Recognition of a Bacterial Sulfurtransferase by an Antibody Fv

The target was a bacterial sulfurtransferase: QLPLADIHEIETNVGREDYVVIDVREANRYKGITEPIDTVAGHIPGAINVPFMSNLDEKGMFLTDEQLREKYTAILQDYPLENRAVHCGSGITACHTLLAITAAGIPTPKLYVGSWSEWSRSNKPIATEA

The starting Fv, with heavy chain (HC) and light chain (LC) each numbered sequentially, was: VH: EVQLQQSGPELVKPGASVKMSCKASGYTYTNLFMHWVKQKPGQGLEWIGYIYFTLGKTKYNEKFKGKATLTSDKSSSTAYMELSSLTSEDSAVYYCARRPVYRYWGQGTLVTVSA VL: DIVMTQSPATLSVTPGDRVSLSCRASQSVKDSLHWYRQKSHESPRLLIKYASTLQSGIPSRFSGSGSGSDFTLSINSVEPEDVGVYYCQNRKDDTVTFGSGTKLEIK

Structure prediction before any mutation:
Amino acid sequence: QLPLADIHEIETNVGREDYVVIDVREANRYKGITEPIDTVAGHIPGAINVPFMSNLDEKGMFLTDEQLREKYTAILQDYPLENRAVHCGSGITACHTLLAITAAGIPTPKLYVGSWSEWSRSNKPIATEA
Amino acid sequence: EVQLQQSGPELVKPGASVKMSCKASGYTYTNLFMHWVKQKPGQGLEWIGYIYFTLGKTKYNEKFKGKATLTSDKSSSTAYMELSSLTSEDSAVYYCARRPVYRYWGQGTLVTVSA
Amino acid sequence: DIVMTQSPATLSVTPGDRVSLSCRASQSVKDSLHWYRQKSHESPRLLIKYASTLQSGIPSRFSGSGSGSDFTLSINSVEPEDVGVYYCQNRKDDTVTFGSGTKLEIK
Repeated sequence: QLPLADIHEIETNVGREDYVVIDVREANRYKGITEPIDTVAGHIPGAINVPFMSNLDEKGMFLTDEQLREKYTAILQDYPLENRAVHCGSGITACHTLLAITAAGIPTPKLYVGSWSEWSRSNKPIATEA
Repeated sequence: EVQLQQSGPELVKPGASVKMSCKASGYTYTNLFMHWVKQKPGQGLEWIGYIYFTLGKTKYNEKFKGKATLTSDKSSSTAYMELSSLTSEDSAVYYCARRPVYRYWGQGTLVTVSA
Repeated sequence: DIVMTQSPATLSVTPGDRVSLSCRASQSVKDSLHWYRQKSHESPRLLIKYASTLQSGIPSRFSGSGSGSDFTLSINSVEPEDVGVYYCQNRKDDTVTFGSGTKLEIK
């Protein structure tokens, strides 16, 4: 079963030092420069941007399991498993990153299914800085 | 590789202020919290507080409110701590450290308060 | 505020000894308890995170156990390089507390 986080868990915990929220959308959407799909540009305050395309090499192939392990160990290793969440725009590209993390041999983080689509429509704080 | 480089030692007079820095480098996709820890000579570790660069959020140990002021510069990945109204009780090594569990520590900044 | 009490204050040992260092929290901290060693004139170094998880690069002779309010750091066979002061540390509600420290020295 895929572990899930809802908007309440994200709101309560994002910005805590021992909780990490990964936004896998492209950097321009995260920074608030463009938003072709949702009502508000930007990101969840406290989330970090790890675009799902960064899991691919220059030829569009997945990085190797060892490369992915090095990358996601550096990102995740100091967070308890229950305190890791990944989201995207509306729920699909986050699964790309969850697959990459699992292929790296790292336990699967929670998916925030509602993602930016839900957050941006919930009258919650928005950030646009990198 | 992650490194925390702190500013050099300070010799200061009672009543003055001092501002020290801690520059983070070698990280890519991480939240940047910077914690500060005090250690008087021959004594234990005492947590001062933290700053979260992205949100500008700070938290202070109540003992250090009014004594320490934490700021940051996101563009240079540098955290600052200013200590005010210095007394001999402020003579210590001050460390910066980061991540939820302090995996990375700076080398320390020695502050000596002497008339 | 949580108080972290470490015992003994000083532990004098012979290389090869098996030792245990105690850390007691004034209230339950579940597994939010971490151990550091500080050698003379150096920054502290993380040994054990979350009560029992060995930090990468730390020798396997180190181990941690306990939960709630009573925690132990064990060194299976002490080596001369293990001299230093050991601190436990807790984090609760975004605040951080260190224990008083246990000094480990060689006889």

All structures and binding changes were computed, reflecting how a structure prediction model judged each variant's interface, and none was measured.

Round 1 introduced HC F33D+P100Y, and binding was expected to fall sharply relative to the parent, initially the starting Fv. HC Phe33 had rested against target Arg16 and Glu17, and HC Pro100 against target Glu17, Asp18, Asp78 and Tyr79. The variant could not be placed reliably. A carboxylate beside Glu17 and a bulky ring replacing proline were both plausible liabilities.

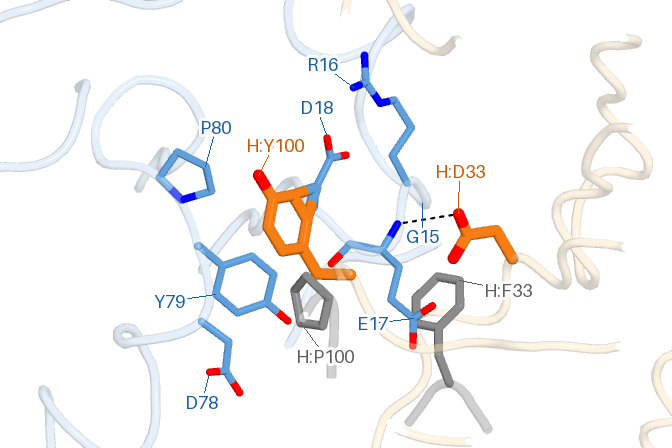
HC F33D+P100Y near target Arg16, Glu17, Asp18, Asp78 and Tyr79, with old side chains gray, new ones orange and target residues blue. Each close-up shows one of several predicted models, with close polar atoms joined by dashes; the discussion ignores those that don't recur across predictions.

Round 2 set HC Y52G against the parent, and the prediction came out worse. HC Tyr52 had lain against target Gly46 and hydrogen-bonded to its backbone, whereas glycine kept no stable contact. This exposed stretch of target backbone apparently needed a side chain to cover it.

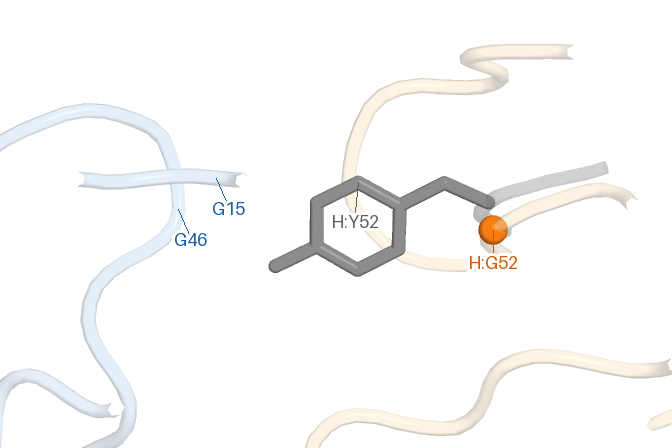
HC Y52G with target Gly15 and Gly46.

In round 3, HC R103K sent predicted affinity steeply down. HC Arg103 had packed against and hydrogen-bonded to target Gln77, and with lysine no dependable binding geometry emerged. Charge alone was evidently insufficient, perhaps because lysine lacks arginine's flat guanidinium group with its multiple hydrogen-bond donors.

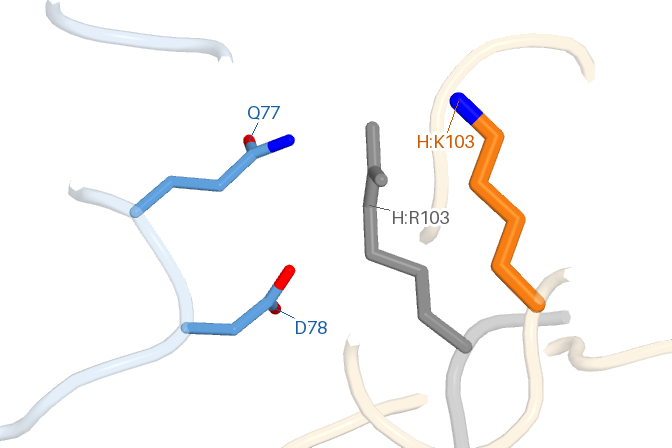
HC R103K with target Gln77 and Asp78.

For LC S32Y, in round 4, predicted binding was higher. LC Ser32 had made no lasting contact, but the longer tyrosine hydrogen-bonded to target Asp18. The added reach seemed to outweigh the loss of contact between HC Arg99 and target Tyr79. This variant became the parent.

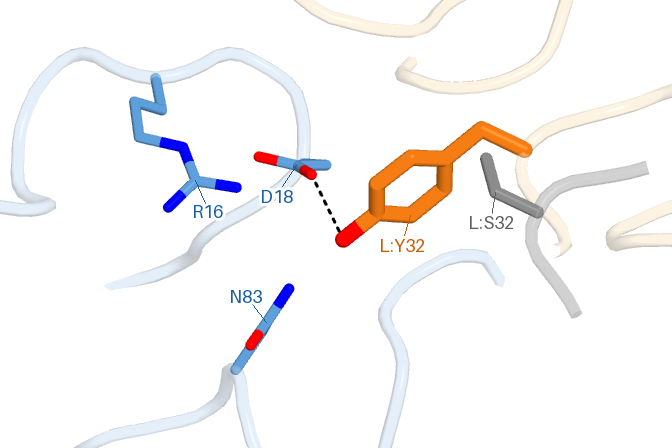
LC S32Y with target Arg16, Asp18 and Asn83.

In round 5, HC R99G was predicted to enhance affinity over the parent. HC Arg99 had by then been hydrogen-bonding to the backbone of target Ala74 and Ile75. Glycine gave up those bonds and bound target Glu17 through its own backbone, while HC Phe33 gained packing on target Arg16. Removing the side chain probably let the loop settle against Glu17. The mutation was carried forward.

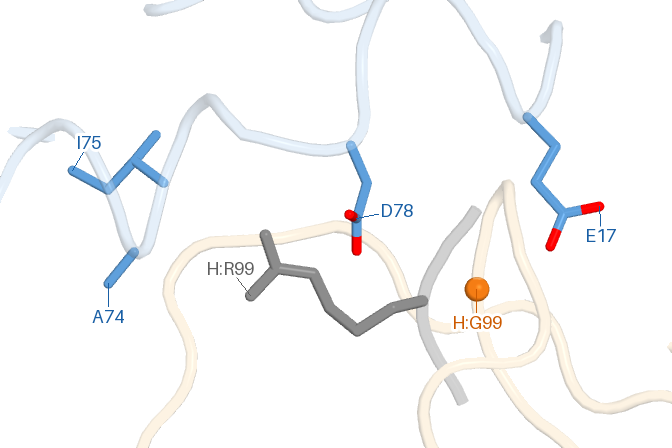
HC R99G with target Glu17, Ala74, Ile75 and Asp78.

In the HC L55M+P100N variant of round 6, modelled recognition was poorer. HC Leu55 had grazed target Pro45, and methionine found no steady partner. HC Asn100 added hydrogen bonds to target Glu17 and Asp78 but lacked proline's packing on Tyr79, and a salt bridge from HC Lys74 to target Glu129 disappeared. The new hydrogen bonds evidently did not compensate.

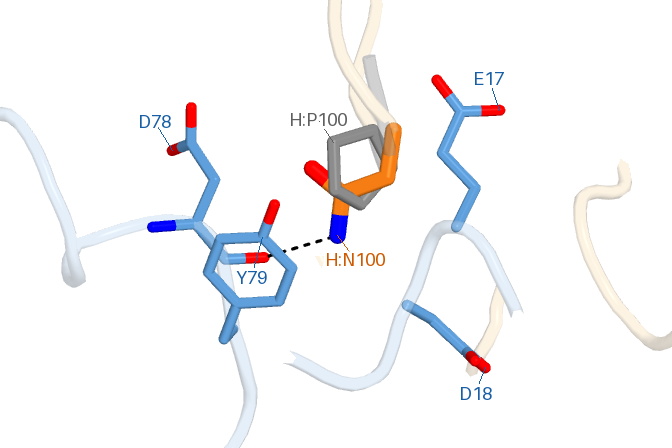
HC P100N with target Glu17, Asp18, Asp78 and Tyr79.

Once HC Y52F+R103W was introduced in round 7, binding was expected to decrease greatly. HC Phe52 kept tyrosine's packing on target Gly15 and added Gly46. HC Trp103, however, held no contact where arginine had engaged target Gln77 and formed a salt bridge with Asp78, and LC Lys49 lost its bond to the Gln77 backbone. With round 3, this implicated position 103, although the mutations were not separated.

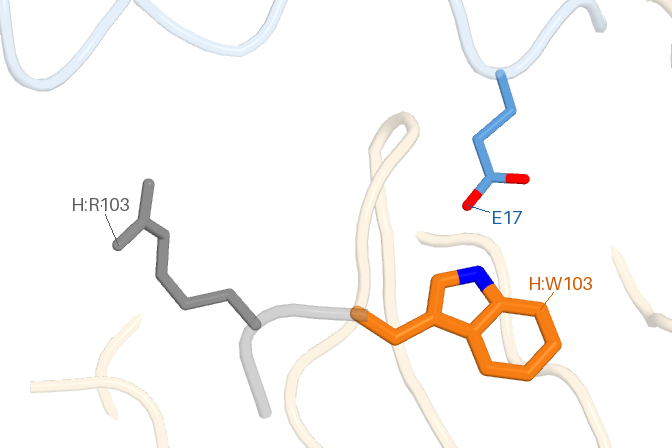
HC R103W with target Glu17, the old binder overlaid on the new pose.

Round 8 compared HC L55M alone with the parent, and the two were computed to be about equivalent. Methionine packed on target Gly15 and Pro45, where leucine had only brushed Pro45, but the extra contact earned nothing and the parent stayed. This pointed to HC P100N as the likelier cause of the loss in round 6.

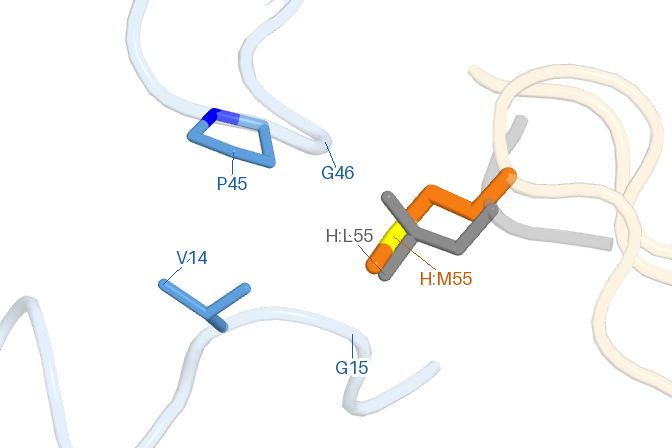
HC L55M with target Val14, Gly15, Pro45 and Gly46.

In round 9, LC Y32K left predicted affinity essentially flat. In the current parent, LC Tyr32 only skimmed target Arg16, Asp18, Pro80 and Asn83, and lysine only skimmed Asp18. Either long side chain seemed adequate at this peripheral position. The bridge from HC Lys74 to target Glu129 vanished without apparent cost. Tyrosine was retained.

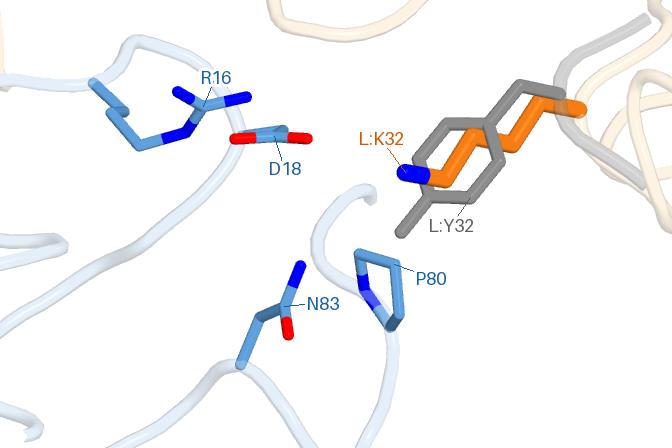
LC Y32K with target Arg16, Asp18, Pro80 and Asn83.

For HC Y52W+L55M, in round 10, computed binding was higher. HC Tyr52 had packed only on target Gly15, whereas tryptophan spanned Gly15, Pro45 and Gly46, with HC Met55 also on Pro45. HC Tyr29 and HC Asn31 gained packing on target Ile48 and Gly46, respectively. Since L55M alone had been neutral, the gain probably came from the broad indole lying over the glycines, possibly helped by methionine. Both mutations entered the parent.

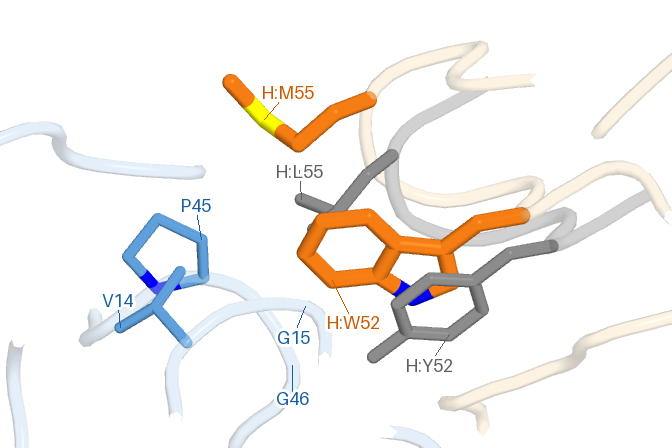
HC Y52W+L55M with target Val14, Gly15, Pro45 and Gly46.

In round 11, HC G99Q+R103K was predicted to reduce affinity severely. HC Gln99 packed on target Glu17 without glycine's backbone hydrogen bond, and HC Pro100 lost its packing on target Glu17 and Asp18. HC Lys103 preserved the salt bridge to target Asp78, but both it and LC Lys49 lost their bonds to Gln77. Either mutation could have contributed, though lysine had already fared badly alone.

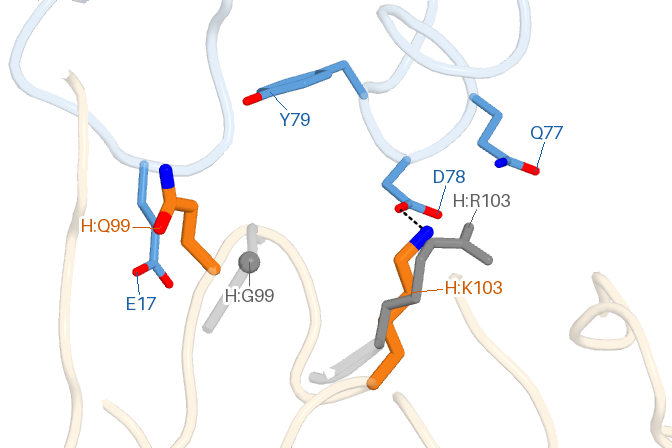
HC G99Q+R103K with target Glu17, Gln77, Asp78 and Tyr79.

In the HC F33N variant of round 12, modelled recognition was largely intact. HC Phe33 had covered target Gly15, Arg16 and Glu17, and asparagine touched only Glu17. HC Trp52 picked up Arg16, perhaps compensating. The ring thus appeared dispensable in this setting, but the parent was kept.

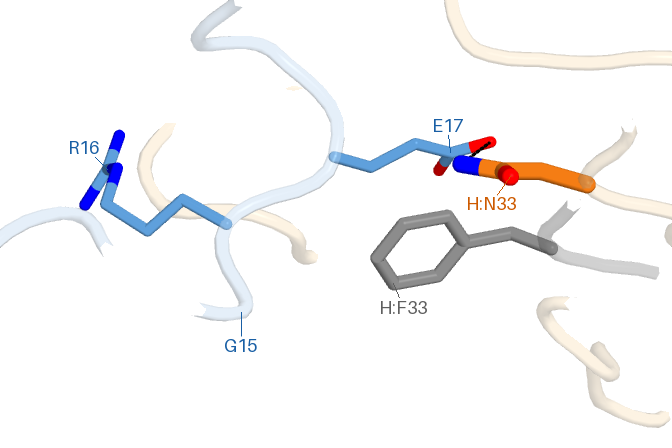
HC F33N with target Gly15, Arg16 and Glu17.

With HC Y29L+R103Y in round 13, binding was expected to drop far below that of the parent. HC Tyr29 had packed on target Ile48, Val50 and Ile75, and leucine held none of them. HC Tyr103 hydrogen-bonded to target Asp78 but offered neither arginine's salt bridge nor its Gln77 contacts. Hydrophobic and polar anchors were disturbed together, so their shares of the loss remained unresolved.

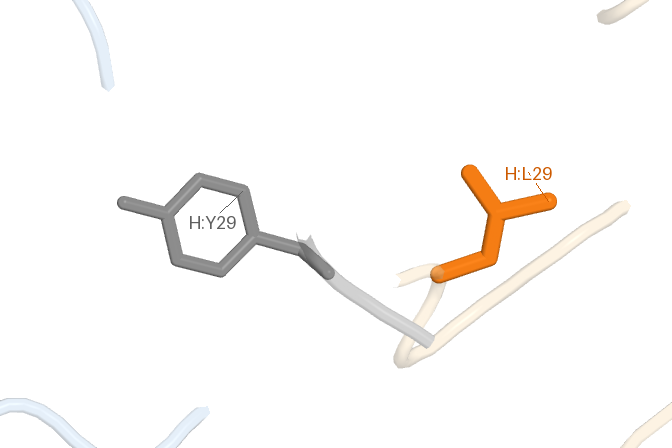
HC Y29L, with the old binder overlaid on the new pose and no target residue near enough to draw.

Round 14 set HC Y29F+P100A against the parent, and the prediction was worse. HC Phe29 reproduced tyrosine's packing on target Ile48, Val50 and Ile75. HC Ala100 still met target Asp18 and Asp78 but lacked proline's contacts with Glu17 and Tyr79. Loss of proline's shape and rigidity was the likelier explanation, although it was not tested alone.

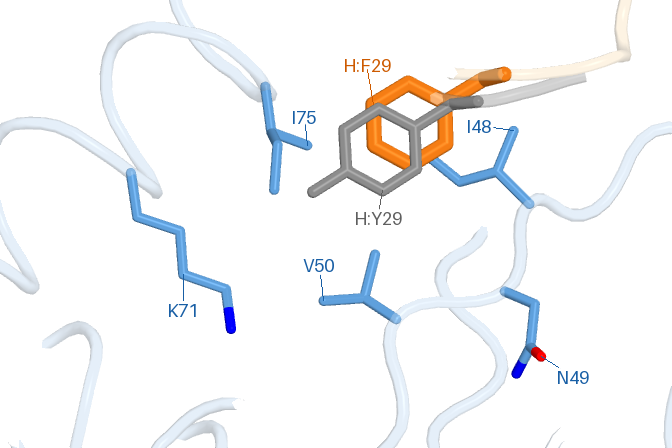
HC Y29F with target Ile48, Asn49, Val50, Lys71 and Ile75.

The best design was the parent from round 10, carrying HC Y52W+L55M+R99G and LC S32Y, and it was predicted to bind far better than the starting Fv, with a confidently modelled interface: VH: EVQLQQSGPELVKPGASVKMSCKASGYTYTNLFMHWVKQKPGQGLEWIGYIWFTMGKTKYNEKFKGKATLTSDKSSSTAYMELSSLTSEDSAVYYCARGPVYRYWGQGTLVTVSA VL: DIVMTQSPATLSVTPGDRVSLSCRASQSVKDYLHWYRQKSHESPRLLIKYASTLQSGIPSRFSGSGSGSDFTLSINSVEPEDVGVYYCQNRKDDTVTFGSGTKLEIK

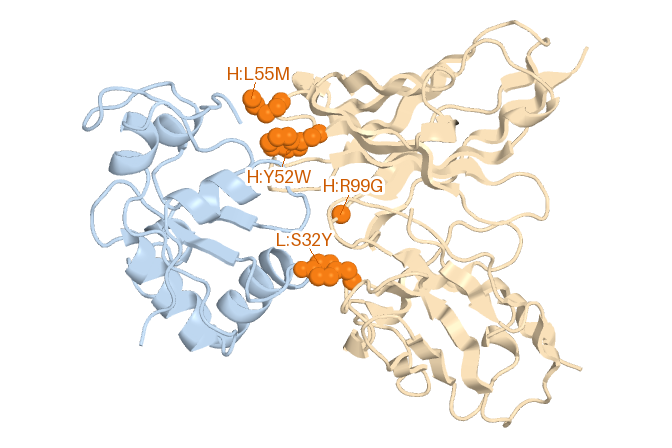
The final complex, with target pale blue, binder pale orange and side chains differing from the start as orange spheres.

Overall, the predictions favored polar partners for the target's acidic loops. Target Glu17 was held by HC His35, LC Arg91 and the backbone of HC Gly99, while target Gln77 and Asp78 were held by HC Arg103 and LC Lys49. Between these sites, HC Pro100 supplied compact packing. Aromatic rings suited the flanking surfaces, with HC Trp52 over target Gly15, Pro45 and Gly46, and HC Tyr29 on target Ile48, Val50 and Ile75.

There was more latitude at HC 55 (leucine or methionine), HC 33 (phenylalanine or asparagine) and LC 32 (tyrosine or lysine). The predictions argued against replacing HC Arg103, even with lysine, against stripping the ring from HC 52, and against long side chains at HC 99. They also disfavored every variant lacking HC Pro100, although each of those carried a second mutation.